Target, a DUF4160 domain-containing protein from Pseudomonadota: MSPVVFRHRGYRFLFYANEGTPREPPHIHVIKDHIDAKFWLWPDVSLAYNDGFDARIVRKLIPIIEAQRGTIERAWNDFFGEAD

Starting antibody Fv: VH: EVQLQQSGTVLARPGASVKMSCEASGYTSTGERMHWLKKRPGQGLEWIGTILFSKGRTSYNQRFKGKAKLTAVTSTSTAYMELSSLTNEDSAVYYCTRYDDRLIYGSAFAYWGQGTTLTVSS VL: DIQMTQTTSSLSASLGDRVTISCRASQDILNVLTWYQQKPDGTVKLLIYYASKLHSGVPSRFSGSGSGTDYSLTISNLEQEDVANYFCQQNLVLPLTFGGGTKLEIK

Backbone model:
Amino acid sequence: MSPVVFRHRGYRFLFYANEGTPREPPHIHVIKDHIDAKFWLWPDVSLAYNDGFDARIVRKLIPIIEAQRGTIERAWNDFFGEAD
Amino acid sequence: EVQLQQSGTVLARPGASVKMSCEASGYTSTGERMHWLKKRPGQGLEWIGTILFSKGRTSYNQRFKGKAKLTAVTSTSTAYMELSSLTNEDSAVYYCTRYDDRLIYGSAFAYWGQGTTLTVSS
Amino acid sequence: DIQMTQTTSSLSASLGDRVTISCRASQDILNVLTWYQQKPDGTVKLLIYYASKLHSGVPSRFSGSGSGTDYSLTISNLEQEDVANYFCQQNLVLPLTFGGGTKLEIK
């Protein structure tokens, strides 16, 4: 399945290794309490979908993902072999 | 192409229940969600709720809890909405719709059913 | 809930005109805003997503702009086929909410 890239205040930031065929652009899933949101990494961090976090949480998650962009991109390249 | 085919026009009396359907064809996956919307004349669209096909998990707009019940049958790619205790306020066109989950920069409702018209009259 | 407001409910314009339709959110929606077209026959089409991104197959005379709480749809070089209801939607949080729509008519 997919490893957790990092954790922050009970949120898990992870990839799904087999999400989509064909392979999607770099992104990250944020999971807490069975709620899932997906964020694109490039060209800017942006919301792909939000399955139940409120607006305050989404607003706080974006700068957290931005701060960790280098870590997420390295992990993406390690798991999938190449950028994009 | 994903296509959504909704069931036909319904005439109902106050107090009755109705169940309408939305069948997806073309490319679909088990991780897909179906959303339901209500459109009354002269008013904006209202989001009723969503259902995840693979798990049957639902999320409802609080305004429709107890009014609408969403179900789905994965083997036929068909979602259903049941509306109960009908009143004149339930007369509307109802849409099923799906995201295009491959849009970069977010998701938006790219696939819409043709709508099901419900008329509730005494 | 996030309220979406389109203050102009109807708009009349001539072929070839440029029109702008406004949409305001009750709080910052982070550009997670979508524009739809509903034709008189009831069919609905996605035009613009994420405030400014043109959906595949949509003519380039459609464009979206704005940020924060204030967003706009612009239609240039109006054509007869543009007679429709145009409405915005925030897709940031549940419940998803929509503007009341702006009906565009050609004189």

The site centers on a target strand running from Ser46 to Asn50, flanked by Trp40 and Pro43 on one side and by Asp51 and a helix bearing Ala55, Val58 and Arg59 on the other. Antibody residues are marked heavy or light and numbered sequentially along each chain; unmarked residues are the target's. Every structure and binding outcome here is a computer prediction, not a measurement.

## Design 1

True or false: light V32A+L94H+L96F is predicted to strengthen binding. In the starting antibody, light Val32 rests against Leu47, light Leu94 grazes Asp51 and Gly52, and light Leu96 has no lasting contact.

False; predicted binding gets much weaker. No reliable pose emerges, and the three substitutions cannot be judged separately. The starting antibody remains the current lead.

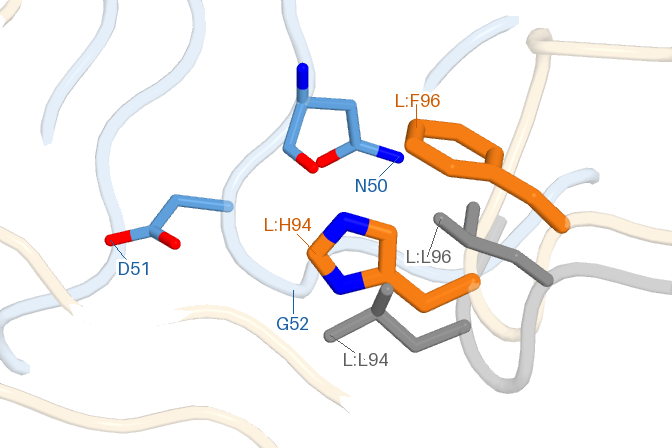
Light L94H and L96F near Asn50, Asp51 and Gly52, with old side chains gray, new ones orange and target residues blue. Throughout, dashed lines are the polar contacts of just the one model drawn; only those that persist from model to model count as bonds in the text.

## Design 2

What is the expected binding outcome of heavy R102K+S107N? Heavy Arg102 has no regular partner, while heavy Ser107 hydrogen-bonds to the Ala48 backbone.

Probably improved binding, and this becomes the current lead. Heavy Lys102 also lacks a partner, and heavy Asn107 lies against Ala48 without the old bonds. Light Val32 loses Leu47, but the heavy Gly106 backbone gains hydrogen bonds to Trp40 and Ser46. CDR-H3 may sit better, though neither substitution can claim the credit alone.

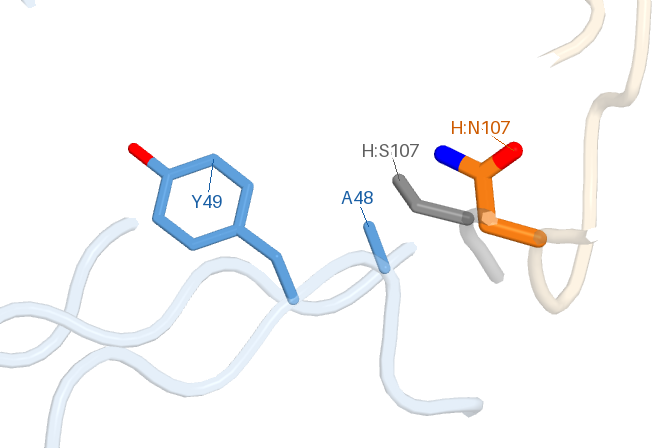
Heavy S107N beside Ala48 and Tyr49.

## Design 3

Does light L92I improve predicted recognition of the target? Light Leu92, in CDR-L3, nestles against Ala55 and Val58 and hydrogen-bonds to Asn50 through its backbone.

No, predicted recognition worsens. Light Ile92 keeps Asn50 and Val58 but loses Ala55 here. Isoleucine branches closer to the backbone than leucine, a shape that may suit this helix face less well.

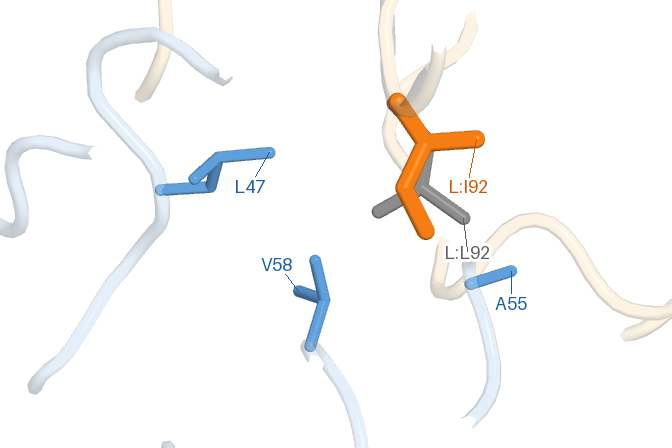
Light L92I with Leu47, Ala55 and Val58.

## Design 4

True or false: heavy F53P plus light K53Y+L92I should strengthen binding. Neither heavy Phe53 nor light Lys53 consistently reaches the target; light Leu92 meets Asn50, Ala55 and Val58.

False; modelled binding is far weaker, with no dependable placement. Light L92I did less harm alone, so the other substitutions probably contribute. Proline might distort CDR-H2, but that is not tested separately.

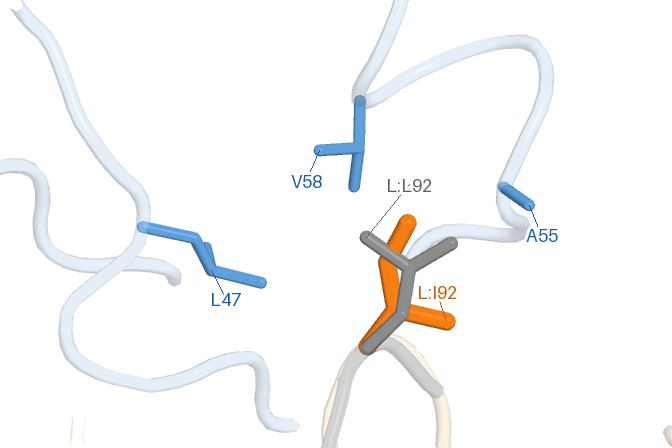
Light L92I near Leu47, Ala55 and Val58.

## Design 5

What is the expected binding outcome of light L94R? In the current lead, light Leu94 lies against Asp51.

Probably greatly diminished binding, and the complex has no convincing pose. An aspartate might seem to invite arginine, but the long, charged side chain may not fit here, or may crowd the heavy-chain arginines nearby.

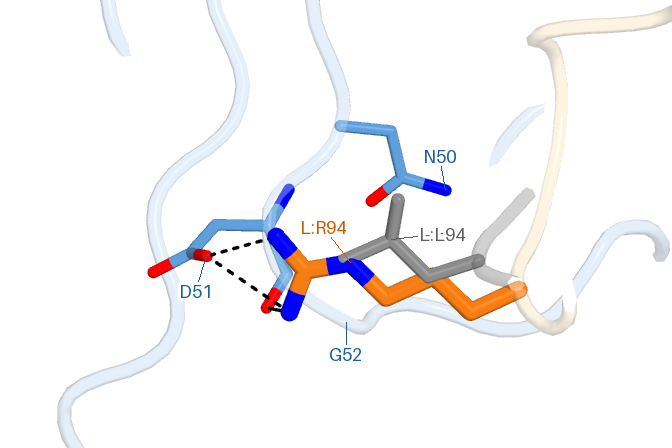
Light L94R near Asn50, Asp51 and Gly52.

## Design 6

Does heavy I104P plus light L92I improve modelled recognition? Heavy Ile104 leans on Pro25, and light Leu92 contacts Asn50, Ala55 and Val58.

No, modelled recognition worsens. Heavy Pro104 trades Pro25 for a backbone hydrogen bond to Trp40, while heavy Gly106 loses its bonds to Trp40 and Ser46. Light Ile92 keeps leucine's partners and adds Leu47. Since light L92I is unfavorable alone, the proline need not be responsible.

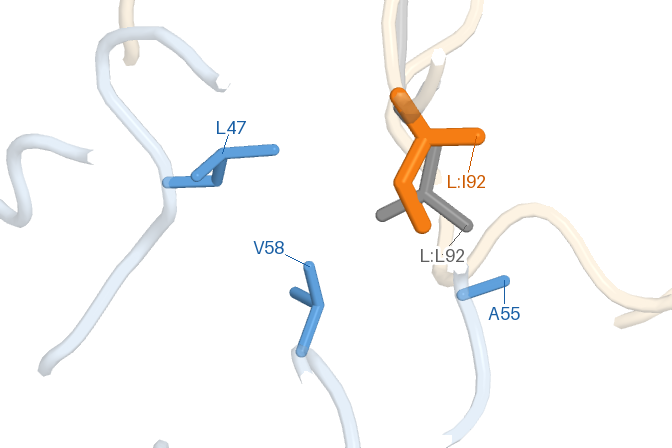
Light L92I alongside Leu47, Ala55 and Val58.

## Design 7

True or false: light L92K is expected to tighten binding. The light Leu92 side chain covers Ala55 and Val58.

False; predicted binding falls sharply, and no pose can be trusted. Lysine probably pays heavily for bringing a charge onto this nonpolar patch.

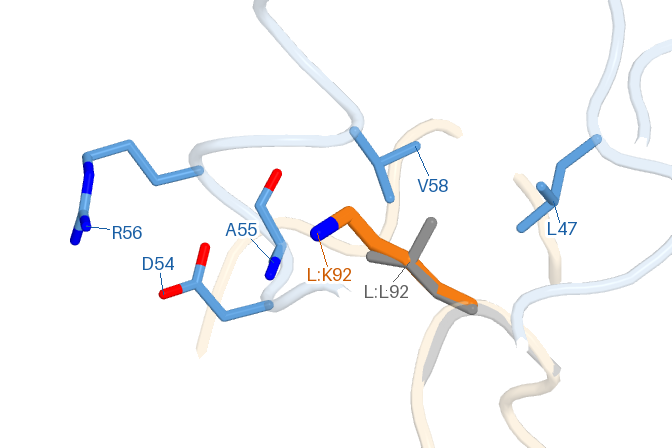
Light L92K laid onto the earlier design's pose, with Leu47, Asp54, Ala55, Arg56 and Val58.

## Design 8

What is the expected binding outcome of heavy R33K? Heavy Arg33, in CDR-H1, pairs with Asp51 in the starting antibody but only brushes Tyr49 in the current lead.

Probably diminished binding. Heavy Lys33 forms a salt bridge with Asp51, so the contacts do not explain the decline. Arginine's broad, flat tip may offer something that charge alone does not.

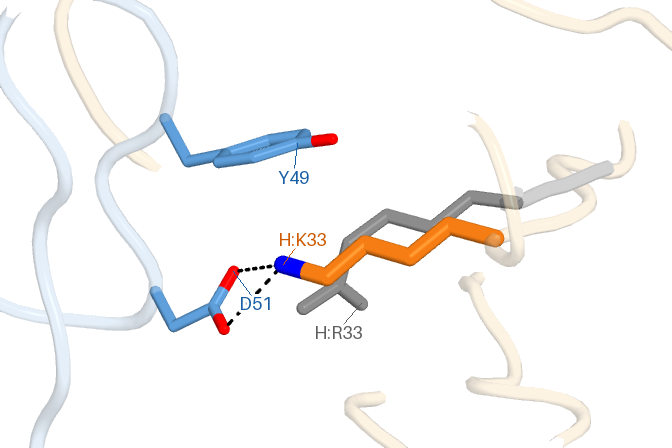
Heavy R33K with Tyr49 and Asp51.

## Design 9

Does heavy L103T+I104P plus light K53Y improve predicted recognition? Heavy Leu103 skims Trp40, heavy Ile104 rests on Pro25, and light Lys53 has no lasting partner.

Yes, predicted recognition improves, and the current lead takes on all three. Heavy Thr103 still skims Trp40, heavy Pro104 keeps Pro25 and adds a backbone hydrogen bond to Trp40, and light Tyr53 just reaches Asp44. Heavy Gly106 loses its Ser46 bond, but heavy Tyr105 now bonds to the Asp44 backbone, and heavy Asn107 and light Tyr50 to the Leu47 backbone. Proline may stiffen CDR-H3 in a useful shape, although the gain belongs to the combination.

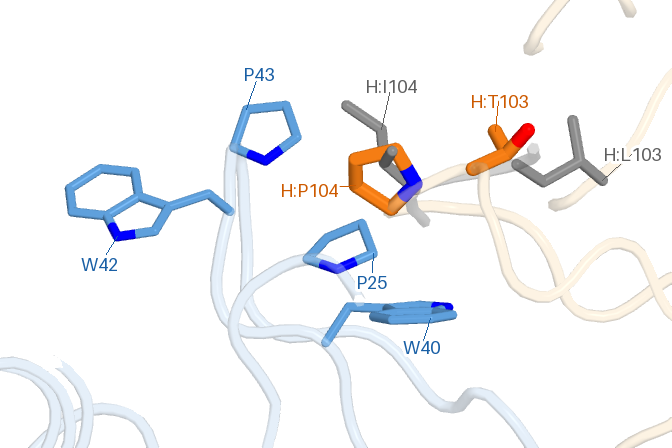
Heavy L103T and I104P with Pro25, Trp40, Trp42 and Pro43.

## Design 10

True or false: heavy R33Y is predicted to strengthen binding. Heavy Arg33 now lies against Tyr49, hydrogen-bonds to it and forms a salt bridge with Asp51.

False; computed binding is much weaker, without a credible pose. Tyrosine is flat but uncharged, and lysine is charged but not flat, so this position seems to need both features.

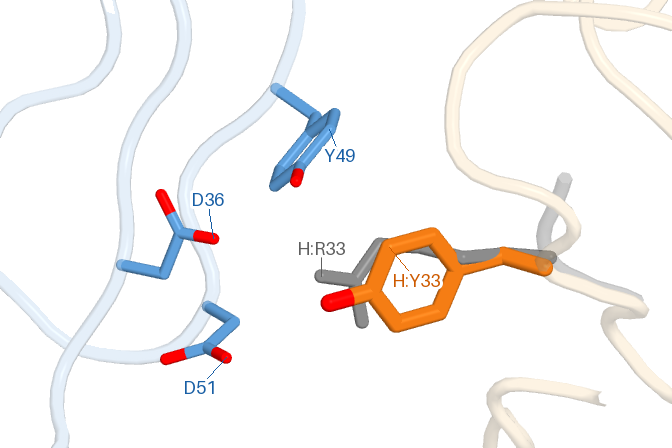
Heavy R33Y near Asp36, Tyr49 and Asp51.

## Design 11

What is the expected binding outcome of heavy D101H plus light L92P? Heavy Asp101 sits near the similarly charged Glu24; light Leu92 bonds to Asn50 and covers Ala55 and Val58.

Probably far weaker binding, with no settled pose. Any relief of repulsion may be outweighed by proline, which removes leucine's reach and constrains the CDR-L3 backbone. The histidine's own effect is unknown.

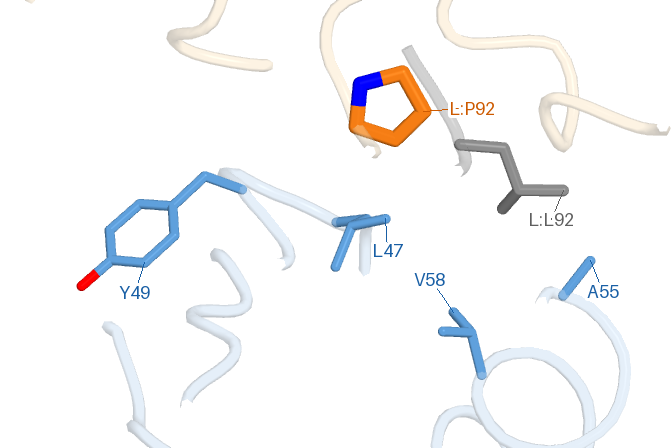
Light L92P with Leu47, Tyr49, Ala55 and Val58.

## Design 12

Does heavy N107S plus light L30G improve computed recognition? Heavy Asn107 touches Ala48 and bonds to the Leu47 backbone, while light Leu30 lies across Val58 and Arg59.

No, computed recognition worsens greatly. Heavy Ser107 keeps only Ala48, light Gly30 loses touch with the target, and light Tyr50 loses its Leu47 bond. Light Asp28 swaps its Arg59 salt bridge for a backbone hydrogen bond, and the heavy Thr103 backbone gains one to Trp40. Grip on both strand and helix appears to loosen, and either substitution could be responsible.

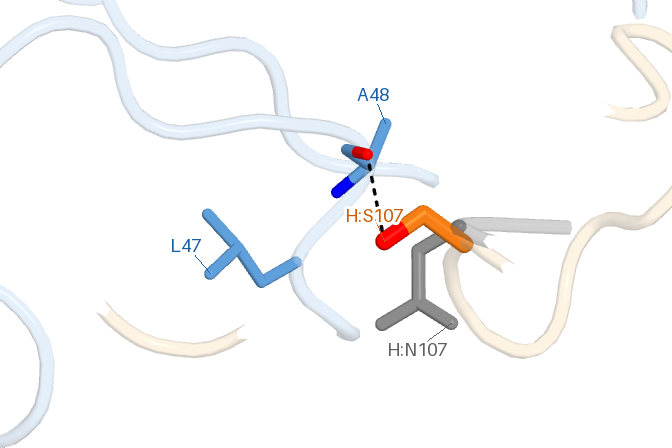
Heavy N107S beside Leu47 and Ala48.

## Design 13

True or false: heavy Y105W plus light L30F should strengthen binding. Heavy Tyr105 fits against Pro43, Asp44 and Ser46 and hydrogen-bonds to Asp44; light Leu30 covers Val58 and Arg59.

False; predicted binding drops steeply, and the antibody cannot be placed reliably. Both replacements are bulkier and tryptophan lacks the hydroxyl, so either could spoil a close fit.

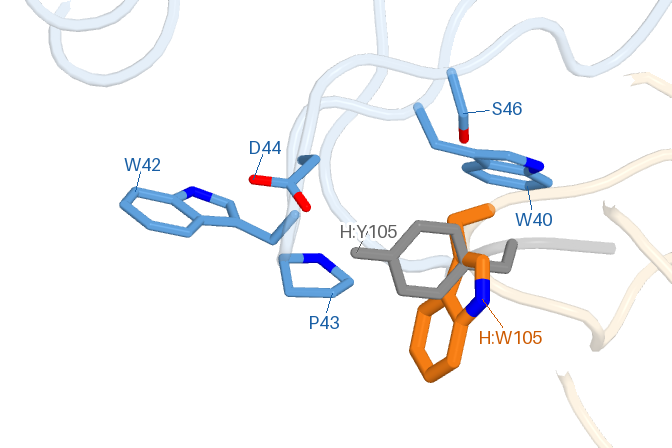
Heavy Y105W with Trp40, Trp42, Pro43, Asp44 and Ser46.

## Design 14

What is the expected binding outcome of light Y50L+V93I? Light Tyr50 rests on Ser46 and bonds to the Leu47 backbone; light Val93 touches Asp54 and Ala55.

Probably much diminished binding. Light Ile93 keeps valine's partners, while light Leu50 keeps Ser46 but has no hydroxyl for Leu47. Heavy Tyr105 also loses its Asp44 bonds and Ser46 contact. The two tyrosines may support each other, though light Y50L is not tested alone.

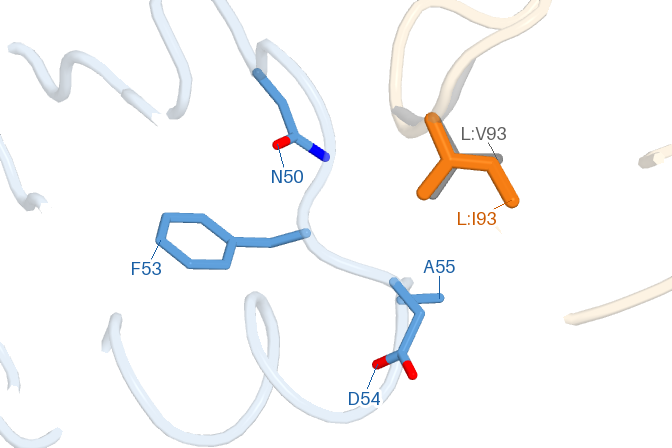
Light V93I with Asn50, Phe53, Asp54 and Ala55.

## Design 15

Does heavy Y99Q improve predicted recognition? Heavy Tyr99, near the base of CDR-H3, makes only glancing contact with Ala48 and Tyr49.

Yes, predicted recognition improves, and heavy Gln99 joins the current lead. It hydrogen-bonds to the Ala48 backbone. A slim, flexible amide probably reaches the strand's polar groups more readily than a rigid ring.

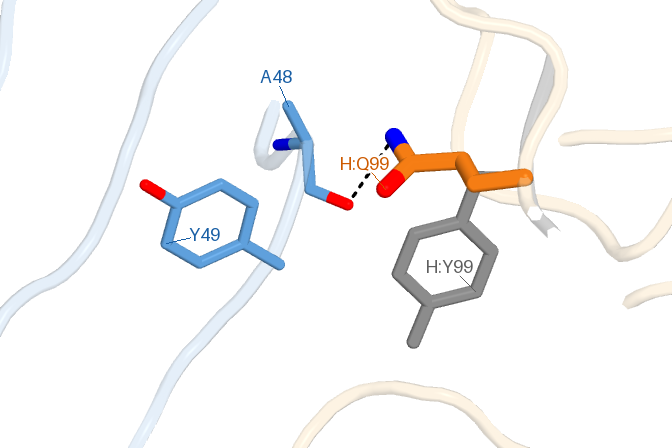
Heavy Y99Q beside Ala48 and Tyr49.

## Design 16

True or false: heavy Y105I is expected to strengthen binding. Heavy Tyr105 still contacts Pro43, Asp44 and Ser46, with hydrogen bonds to the Asp44 side chain and backbone.

False; modelled binding gets weaker. Heavy Ile105 finds no lasting partner, heavy Gly106 loses its Trp40 bond, and heavy Asn107 loses its Leu47 bond. Tyrosine's ring and hydroxyl seem to anchor this stretch of the loop.

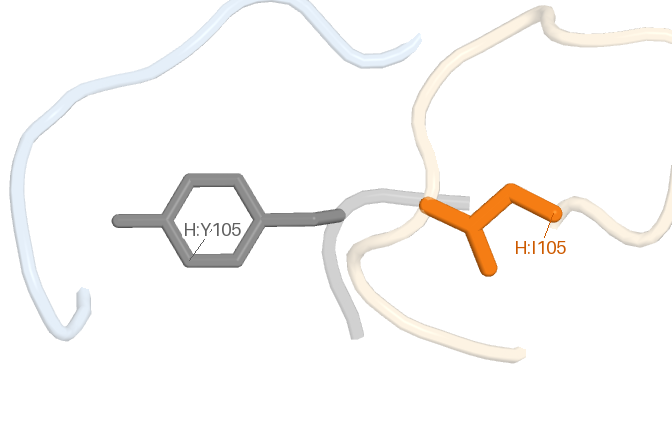
Heavy Y105I, with the old binder laid onto the new pose and no target residue close enough to draw.

## Design 17

What is the expected binding outcome of light L92I in the current lead? Light Leu92 retains its backbone bond to Asn50 and its contacts with Ala55 and Val58.

Probably diminished binding. Light Ile92 keeps all those partners, so the Ala55 loss in design 3 cannot be the general explanation. The contacts leave the cause open, though a subtle shape preference is plausible.

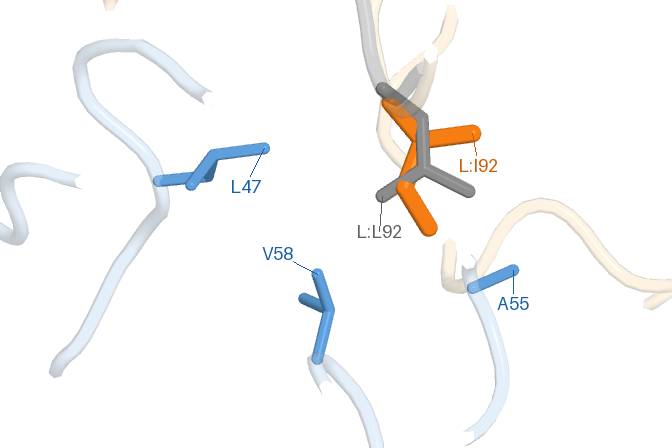
Light L92I next to Leu47, Ala55 and Val58.

## What the predictions favor

Design 15 is the best overall, carrying heavy Y99Q+R102K+L103T+I104P+S107N and light K53Y. Its predicted binding is far better than the starting antibody's, with moderate confidence in the interface.

Final sequence: VH: EVQLQQSGTVLARPGASVKMSCEASGYTSTGERMHWLKKRPGQGLEWIGTILFSKGRTSYNQRFKGKAKLTAVTSTSTAYMELSSLTNEDSAVYYCTRQDDKTPYGNAFAYWGQGTTLTVSS VL: DIQMTQTTSSLSASLGDRVTISCRASQDILNVLTWYQQKPDGTVKLLIYYASYLHSGVPSRFSGSGSGTDYSLTISNLEQEDVANYFCQQNLVLPLTFGGGTKLEIK

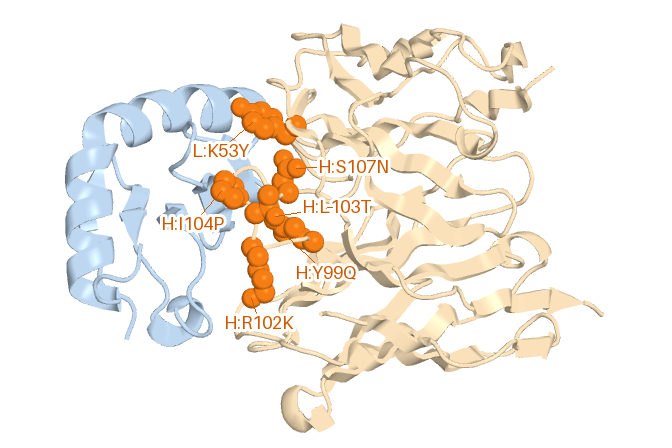
The whole final complex, with the target pale blue, the binder pale orange and side chains that differ from the start as orange spheres.

Along the target strand, the predictions favor polar side chains that reach the backbone: heavy Gln99 for Ala48, and heavy Asn107 and light Tyr50 for Leu47. Heavy Tyr105 supplies a ring and hydroxyl at Pro43, Asp44 and Ser46, with heavy Gly106 bonding to Trp40. Around Tyr49 and Asp51, arginine is preferred at heavy 33, and heavy Arg57 also pairs with Asp51.

At the helix, the models favor aliphatic side chains, especially light Leu92 against Ala55 and Val58, supported by light Leu30 and light Val93, while light Asp28 pairs with Arg59. They disfavor isoleucine or lysine at light 92, arginine at light 94, lysine or tyrosine at heavy 33, and isoleucine at heavy 105. Shrinking or enlarging light Leu30 and replacing light Tyr50 also look risky, though that evidence comes only from combined substitutions.